The starting design is an antibody Fv against HPr, a phosphocarrier protein from Bacillota. Its structures, and every change in binding described here, are computed by a model rather than measured.

Target sequence: MEKVTVTVVNAVGLHARPASLLTKLVKGFECDIEVYKNGNDNKRHQPKSILSIMALGAVQGDKLTFEAKGKDEKEAIKAIEDFVRNGCGE

Starting design: VH: EVQLVESGGGLVQPGRSLRLSCTASGFTFSDYAMDWVRQAPGKGLEWVAEILIKEDNYHTEYAESVKGRFTISRDDSKSIVYLQMNSLRTEDTALYYCTRLYLEFFDDYSLIYFDVWGKGTTVTVSS VL: DIQMTQSPSSVSASVGDRVTITCRASQSISDDLNWYQQKPGKAPKLLIYKATSLESGVPSRFSGSGSGTDFTLTISSLQPEDFASYFCQQVYAYPWTFGGGTKVEME

Backbone model:
């Protein structure tokens, strides 16, 4: 299991477009991935689902923790970290 | 034929509870997020709640006006979505629609809208 | 929450008139906006999604425009069946929110 915590830098947060791009990125990996916000690890969302990501309600400054379990878990976490730090394609 | 049929509306006093049901037919219910949307008499539409699918751990979302009082749930084996409404207030008086959320996902954008609506069930909260 | 301000709240018009309805978002919502039509006593029906795309079976006299914060629904030549209420809806972020509606009435 690999995990990373990254800060949302998008001024508007994870709205429809960055959520779509994040979901597309995550769907490219075989591992199981979950995300939670600001240490609230009992409210987990599935980043392979665009509605689940949008429901996370992440805004600028929120800290997101992604956890990945599976064959490509290290590659997934590195890709997610880079993507979120660079503004989720915005 | 794709169809949503709401039931369980009625007249109740403030502070009481009511449970709405919506029976779905003509489509694979378990593949779709489901919502409740309400319309007060002579007023506009207000989104109330949404429940996602099993693959999303049945995650729920609520409008701020009902958060903590209303609970959306679903039974995929019966193709039913429910709305449990507790601590009802007069401002909850409305026609309650059950809706199916259409989602189509593309590379960098998505289509989201309510493509199927029931006829609604009326809830009146009055002393 | 993203507030959707719709105007006018009502309009009186005659068959053949051009009717324009506007919807303003409290923040940019890109093109994540839908328009619904609701006839008296009926459930809403989708007209336009993604600000400008007509749903299947919707007459070409309906058109949508705009992106960002300002959106417009236009009926180029009003028909008798177009007397109804119209609502915009943003689907940019939870919670999904609707405009207050515009009632198009026969003059």
């Amino acid at each position: 299991m690999e995990k990373v915590t990254v800060t949302v830098v998008n001024a508007v947060g994870l709205h429809a477009r960055p959520a779509s791009l994040l979901t597309k990125l995550v769907k490219g990996f075989e591992c199981d991935i979950e995300v939670y916000k600001n240490g609230n690890d009992n409210k987990r969302h599935q980043p392979k689902s665009i509605l689940s990501i949008m429901a996370l309600g992440a805004v600028q400054g929120d800290k997101l923790t992604f956890e990945a379990k599976g064959k490509d878990e290290k590659e997934a976490i590195k890709a997610i970290e880079d993507f979120v730090r660079n503004g989720c394609g915005e | 034929e794709v169809q949503l049929v709401e039931s369980g509306g009625g007249l109740v006093q403030p502070g009481r509870s009511l449970r709405l049901s919506c029976t779905a037919s003509g489509f694979t219910f378990s593949d779709y997020a489901m919502d409740w949307v309400r319309q007060a008499p002579g007023k506009g539409l207000e989104w109330v709640a949404e429940i996602l699918i099993k693959e999303d751990n049945y995650h729920t979302e609520y409008a701020e006006s009902v958060k903590g009082r209303f609970t959306i749930s679903r039974d995929d084996s019966k193709s039913i979505v429910y709305l449990q409404m507790n601590s009802l207030r007069t401002e909850d008086t409305a026609l309650y629609y059950c809706t199916r959320l259409y989602l189509e996902f593309f590379d960098d954008y998505s289509l989201i809208y309510f493509d199927v609506w029931g006829k609604g069930t009326t809830v009146t909260v009055s002393s | 929450d993203i507030q959707m301000t719709q105007s006018p709240s009502s309009v009186s018009a005659s068959v053949g008139d051009r009717v324009t309805i506007t919807c303003r978002a409290s923040q940019s919502i890109s093109d994540d906006l839908n328009w619904y039509q609701q006839k008296p006593g009926k459930a809403p029906k989708l007209l336009i999604y993604k600000a400008t795309s007509l749903e299947s079976g919707v007459p070409s006299r309906f058109s949508g425009s705009g992106s960002g914060t300002d959106f417009t629904l236009t009926i180029s030549s009003l028909q008798p069946e177009d007397f109804a209420s119209y609502f915009c809806q943003q689907v940019y972020a939870y919670p999904w929110t609707f405009g207050g509606g515009t009632k198009v009435e026969m003059e």

Numbering runs sequentially along each chain. Heavy-chain L52, L101 and L103 gather around target L51, while light-chain Y94 and W96 cover target M54 on the same helix. Heavy-chain F105 and D107, in CDR-H3, reach target T23 and K24 on another helix, and light-chain Y92 rests against target loop residues V12 and H15.

## Candidate 1

Problem: What does heavy-chain F106I do in CDR-H3?

Solution: Predicted binding is essentially unchanged. Neither side chain keeps a steady hold on the target. Nearby, heavy-chain D108 gains a salt bridge to target R17, while heavy-chain D107 lets go of target K24 and heavy-chain F105 of target I50. The parent sequence stays.

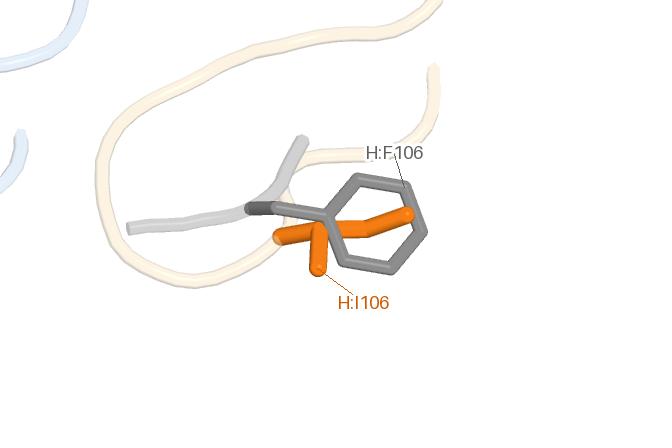
Heavy-chain F106I, with the old side chain gray and the new one orange; target residues, blue in close-ups, are too distant to appear here. Each close-up shows one of several predicted models, with close polar atoms joined by dashes; the text counts only contacts that most of the models share.

## Candidate 2

Problem: What happens when heavy-chain Y109F removes a hydroxyl from CDR-H3?

Solution: The replacement is predicted to be neutral and is not kept. Either ring only grazes target S20, so the hydroxyl appears dispensable. Light-chain W96 picks up contact with target L51 without evident benefit.

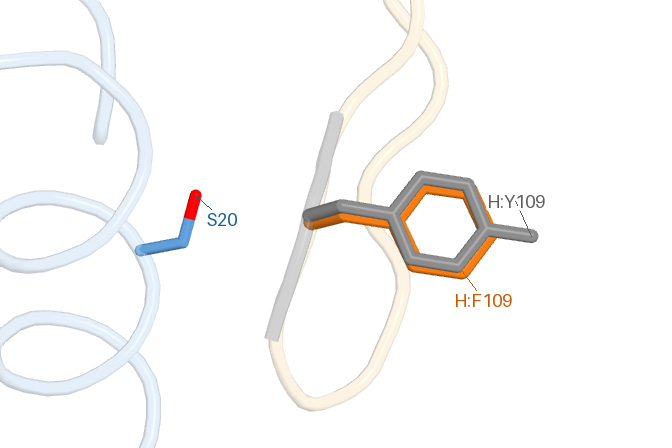
Heavy-chain Y109F beside target S20.

## Candidate 3

Problem: How does a shorter acid, heavy-chain E55D, fare in CDR-H2?

Solution: The modelled interaction stays about as strong, and the parent sequence stands. Both acids merely brush target Q46, so shortening the side chain probably disturbs little.

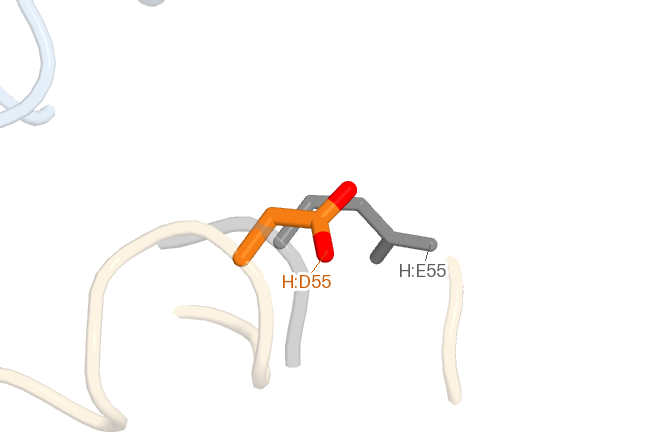
Heavy-chain E55D, with no target residue near enough to draw.

## Candidate 4

Problem: What is the effect of light-chain Y94F in CDR-L3?

Solution: Predicted binding is about the same, so tyrosine stays. Both rings lie against target M54 and A55, suggesting that this nonpolar patch has little use for the hydroxyl. Shifts elsewhere, including a new salt bridge from heavy-chain E61 to target K43, bring no net gain.

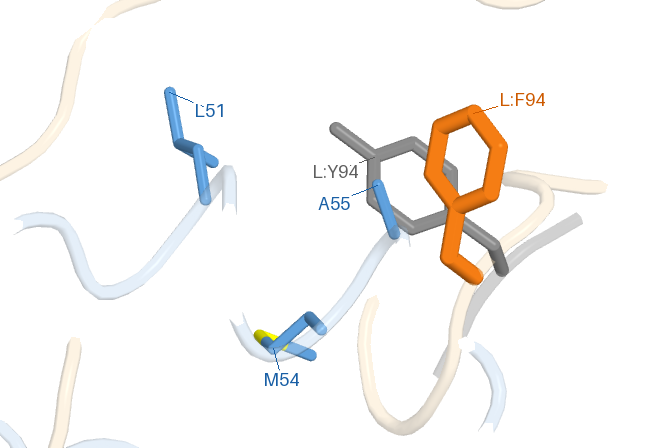
Light-chain Y94F with target L51, M54 and A55.

## Candidate 5

Problem: What if heavy-chain Y109M exchanges the ring for a flexible side chain?

Solution: This is predicted to be neutral and is set aside. Methionine skims target S20 as tyrosine does. With phenylalanine also tolerated, the position seems too peripheral to be selective.

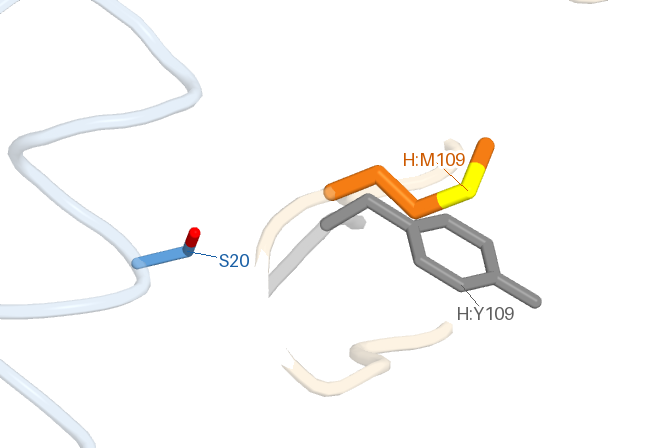
Heavy-chain Y109M next to target S20.

## Candidate 6

Problem: How does the interface respond to heavy-chain A33F in CDR-H1?

Solution: The modelled interaction gets weaker, and alanine is retained. Alanine sits just within reach of target L51. A bulky ring might crowd that area, but the candidate cannot be placed reliably on the target, so no contacts confirm this.

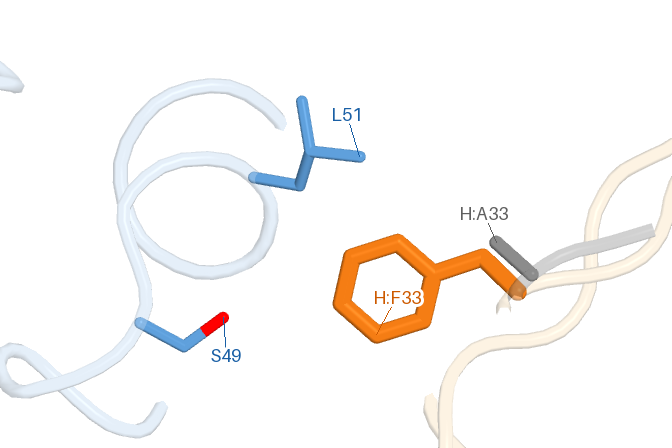
Heavy-chain A33F with target S49 and L51.

## Candidate 7

Problem: What follows from heavy-chain L103V in CDR-H3?

Solution: Predicted binding is improved, and this becomes the parent sequence. Leucine contacts target I50 and L51, whereas valine keeps only L51. The smaller side chain may fit more comfortably against this hydrophobic helix. Heavy-chain D108 also gains a salt bridge to target R17, but that bridge appears in neutral candidates too, making it a doubtful explanation.

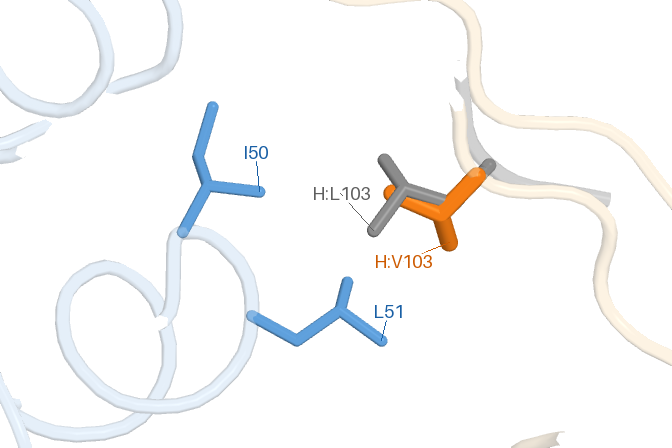
Heavy-chain L103V with target I50 and L51.

## Candidate 8

Problem: What does light-chain Y92R do in CDR-L3?

Solution: Predicted binding is greatly reduced, so tyrosine remains. Tyrosine leans on target H15, and its backbone hydrogen-bonds to that of target A16. Arginine keeps the H15 contact and adds a hydrogen bond there, but loses the backbone bond. Heavy-chain H59 also parts from target A55, and heavy-chain F105 from target T23 and K27. A positive charge near target R17 may unsettle the whole arrangement.

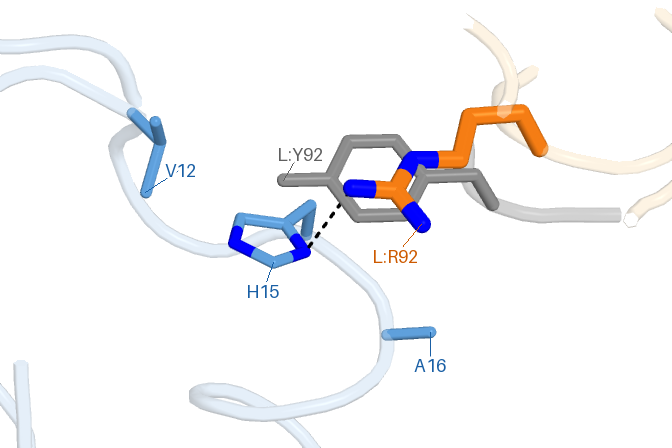
Light-chain Y92R with target V12, H15 and A16.

## Candidate 9

Problem: How does light-chain S30D fare in CDR-L1?

Solution: It is predicted to be beneficial and is carried forward. Serine makes no lasting contact, while aspartate lightly touches target H15 and R17. Its negative charge plausibly complements the arginine, even without a salt bridge. Elsewhere, heavy-chain L52 meets target S52, and heavy-chain D107 gains a backbone hydrogen bond to target S20.

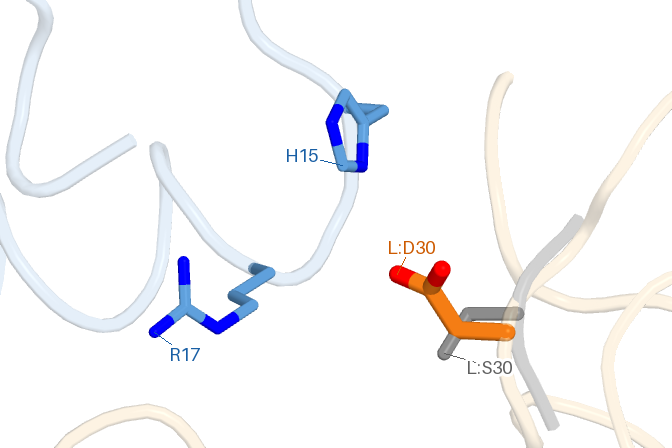
Light-chain S30D with target H15 and R17.

## Candidate 10

Problem: What happens when heavy-chain F105L makes an aromatic CDR-H3 position aliphatic?

Solution: The modelled interaction gets stronger, and leucine joins the parent sequence. Both side chains contact target T23, K24 and K27, but leucine trades target I50 for S20, perhaps settling better along a single helix. Heavy-chain S110 gains a hydrogen bond to target S20 as heavy-chain D107 loses its own, and the salt bridge between heavy-chain D108 and target R17 disappears.

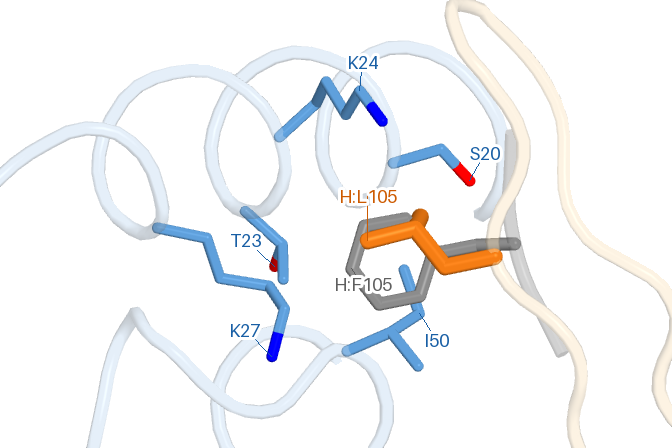
Heavy-chain F105L with target S20, T23, K24, K27 and I50.

## Candidate 11

Problem: What is the effect of trimming a ring with light-chain Y92A?

Solution: Predicted binding is roughly unchanged, as is the parent sequence's claim to stay. Alanine gives up tyrosine's packing against target V12 and H15 and its hydrogen bond to H15, yet preserves the backbone bond to target A16. The backbone may matter more here than the ring.

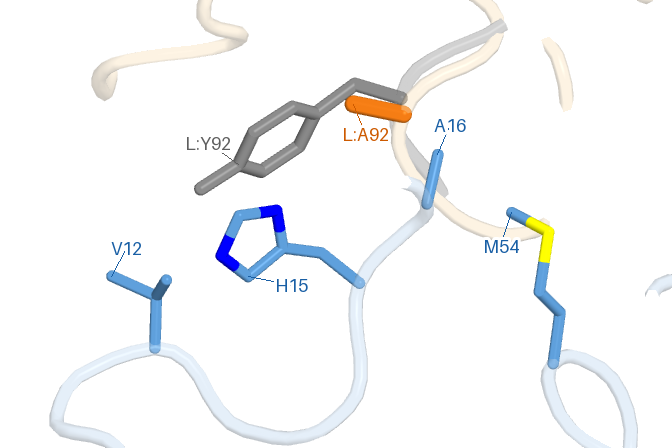
Light-chain Y92A with target V12, H15, A16 and M54.

## Candidate 12

Problem: How does heavy-chain F106I behave in the current parent sequence?

Solution: Again it is predicted to be neutral and is not adopted. Phenylalanine now grazes target K24 and isoleucine has no steady contact, so apparently little is at stake.

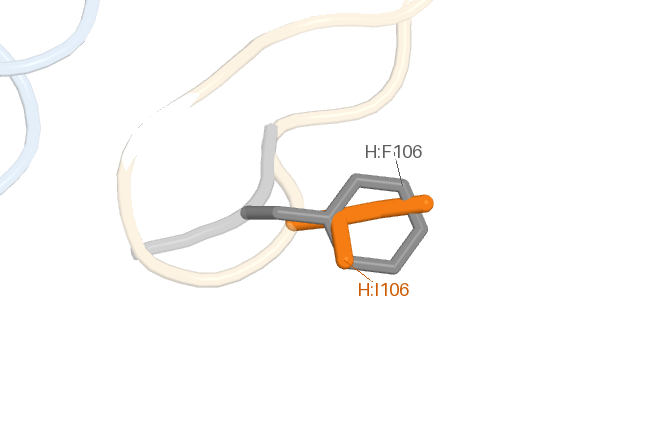
Heavy-chain F106I, with no target residue within drawing distance.

## Candidate 13

Problem: What if light-chain Y92G removes the side chain altogether?

Solution: The modelled interaction holds about level, and tyrosine stays. Contacts with target V12 and H15 vanish, but the backbone bond to target A16 survives. Glycine and alanine both keep that bond while arginine loses it, which supports its importance without proving it.

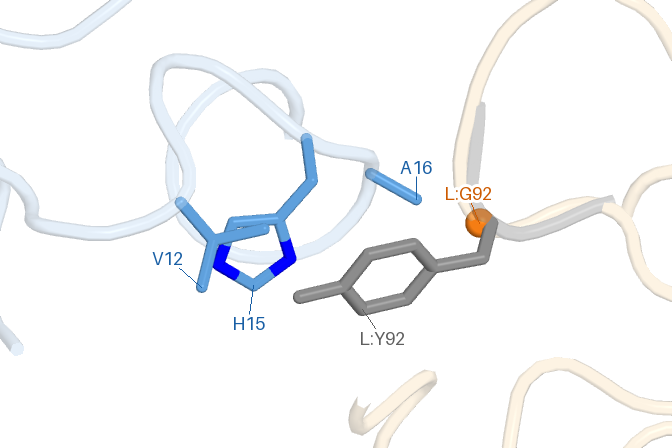
Light-chain Y92G with target V12, H15 and A16.

## Candidate 14

Problem: What comes of removing a CDR-H3 charge with heavy-chain D108M?

Solution: Predicted binding is effectively unchanged, so aspartate remains. It only brushes target R17 and L21 in this parent sequence, leaving no salt bridge to lose. Methionine touches those residues and target S20 just as lightly, while heavy-chain S110 loses its hydrogen bond to S20.

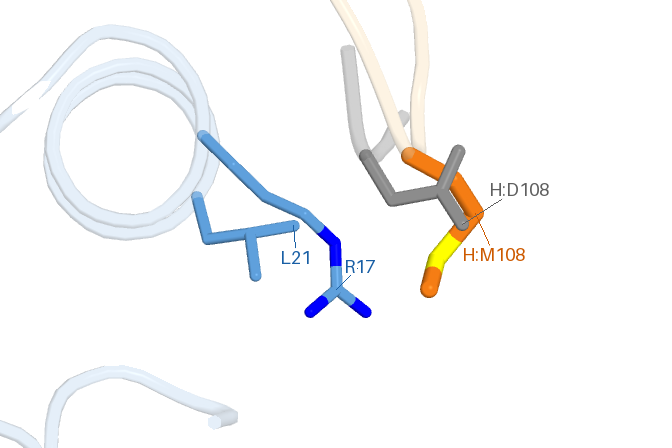
Heavy-chain D108M with target R17 and L21.

## Candidate 15

Problem: How does a larger ring, heavy-chain F106W, perform?

Solution: It is predicted to be neutral and is left out. Tryptophan, like phenylalanine, scarcely reaches target K24, so its extra surface seems to go unused.

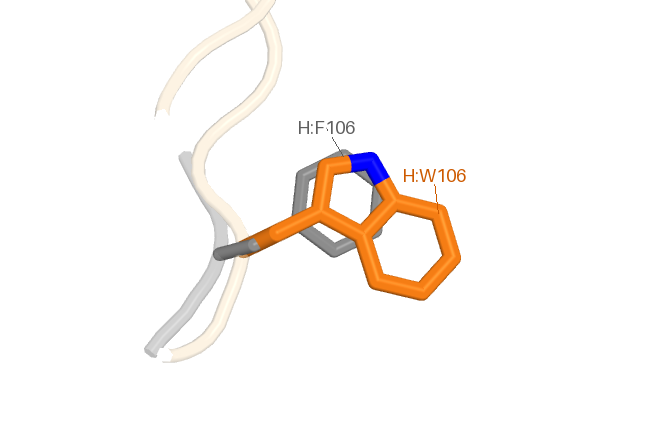
Heavy-chain F106W, with no target residue close enough to show.

## Candidate 16

Problem: What happens when heavy-chain D107N turns a CDR-H3 acid into an amide?

Solution: The modelled interaction is about as strong as before, and aspartate is kept. Its salt bridge to target K24 gives way to backbone and side-chain hydrogen bonds with the same lysine, which may compensate. The hydrogen bond from heavy-chain S110 to target S20 is lost at no apparent cost.

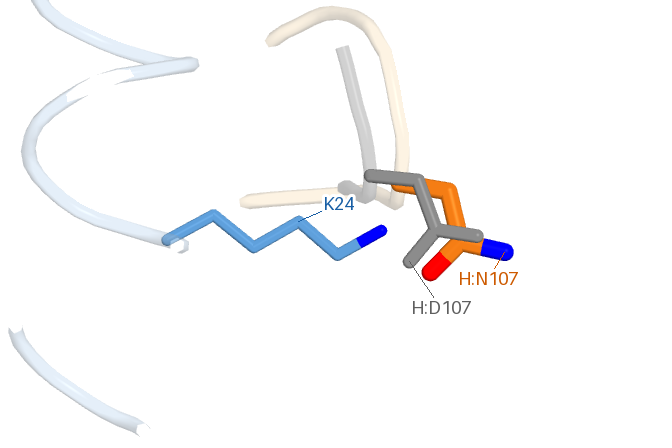
Heavy-chain D107N with target K24.

## The resulting design

The best design carries heavy-chain L103V and F105L with light-chain S30D. Its predicted binding is greatly improved over the start, and its interface is modelled with confidence.

Final sequence: VH: EVQLVESGGGLVQPGRSLRLSCTASGFTFSDYAMDWVRQAPGKGLEWVAEILIKEDNYHTEYAESVKGRFTISRDDSKSIVYLQMNSLRTEDTALYYCTRLYVELFDDYSLIYFDVWGKGTTVTVSS VL: DIQMTQSPSSVSASVGDRVTITCRASQSIDDDLNWYQQKPGKAPKLLIYKATSLESGVPSRFSGSGSGTDFTLTISSLQPEDFASYFCQQVYAYPWTFGGGTKVEME

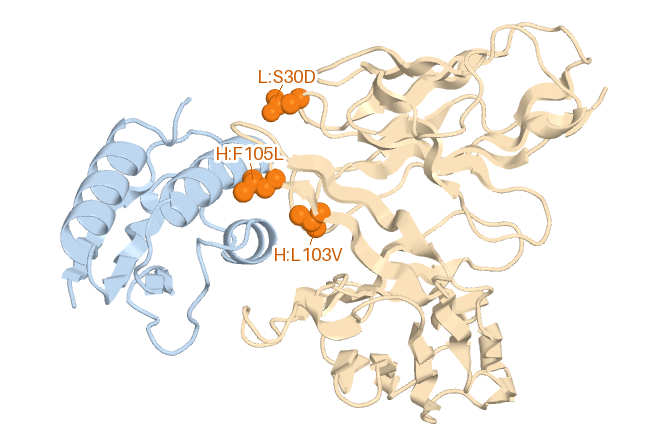
The whole final complex, with the target pale blue, the binder pale orange and the side chains that differ from the start as orange spheres.

What, then, does HPr want from a binder? The predictions favor nonpolar cover for target L51, from heavy-chain L52, L101 and V103, and for target M54, from light-chain Y94 and W96. Heavy-chain D56 borders this patch with a hydrogen bond to target S49. Modest size suits CDR-H3, with valine preferred at heavy-chain 103 and leucine at heavy-chain 105, along target S20 to K27.

Around target H15 to R17, the predictions favor an acid at light-chain 30 and an intact backbone hydrogen bond from light-chain 92. Target K24 accepts either an acid or an amide at heavy-chain 107, and heavy-chain 55, 106, 108 and 109 are indifferent to the replacements tried. The choices to avoid, by these predictions, are a bulky ring at heavy-chain 33 and arginine at light-chain 92.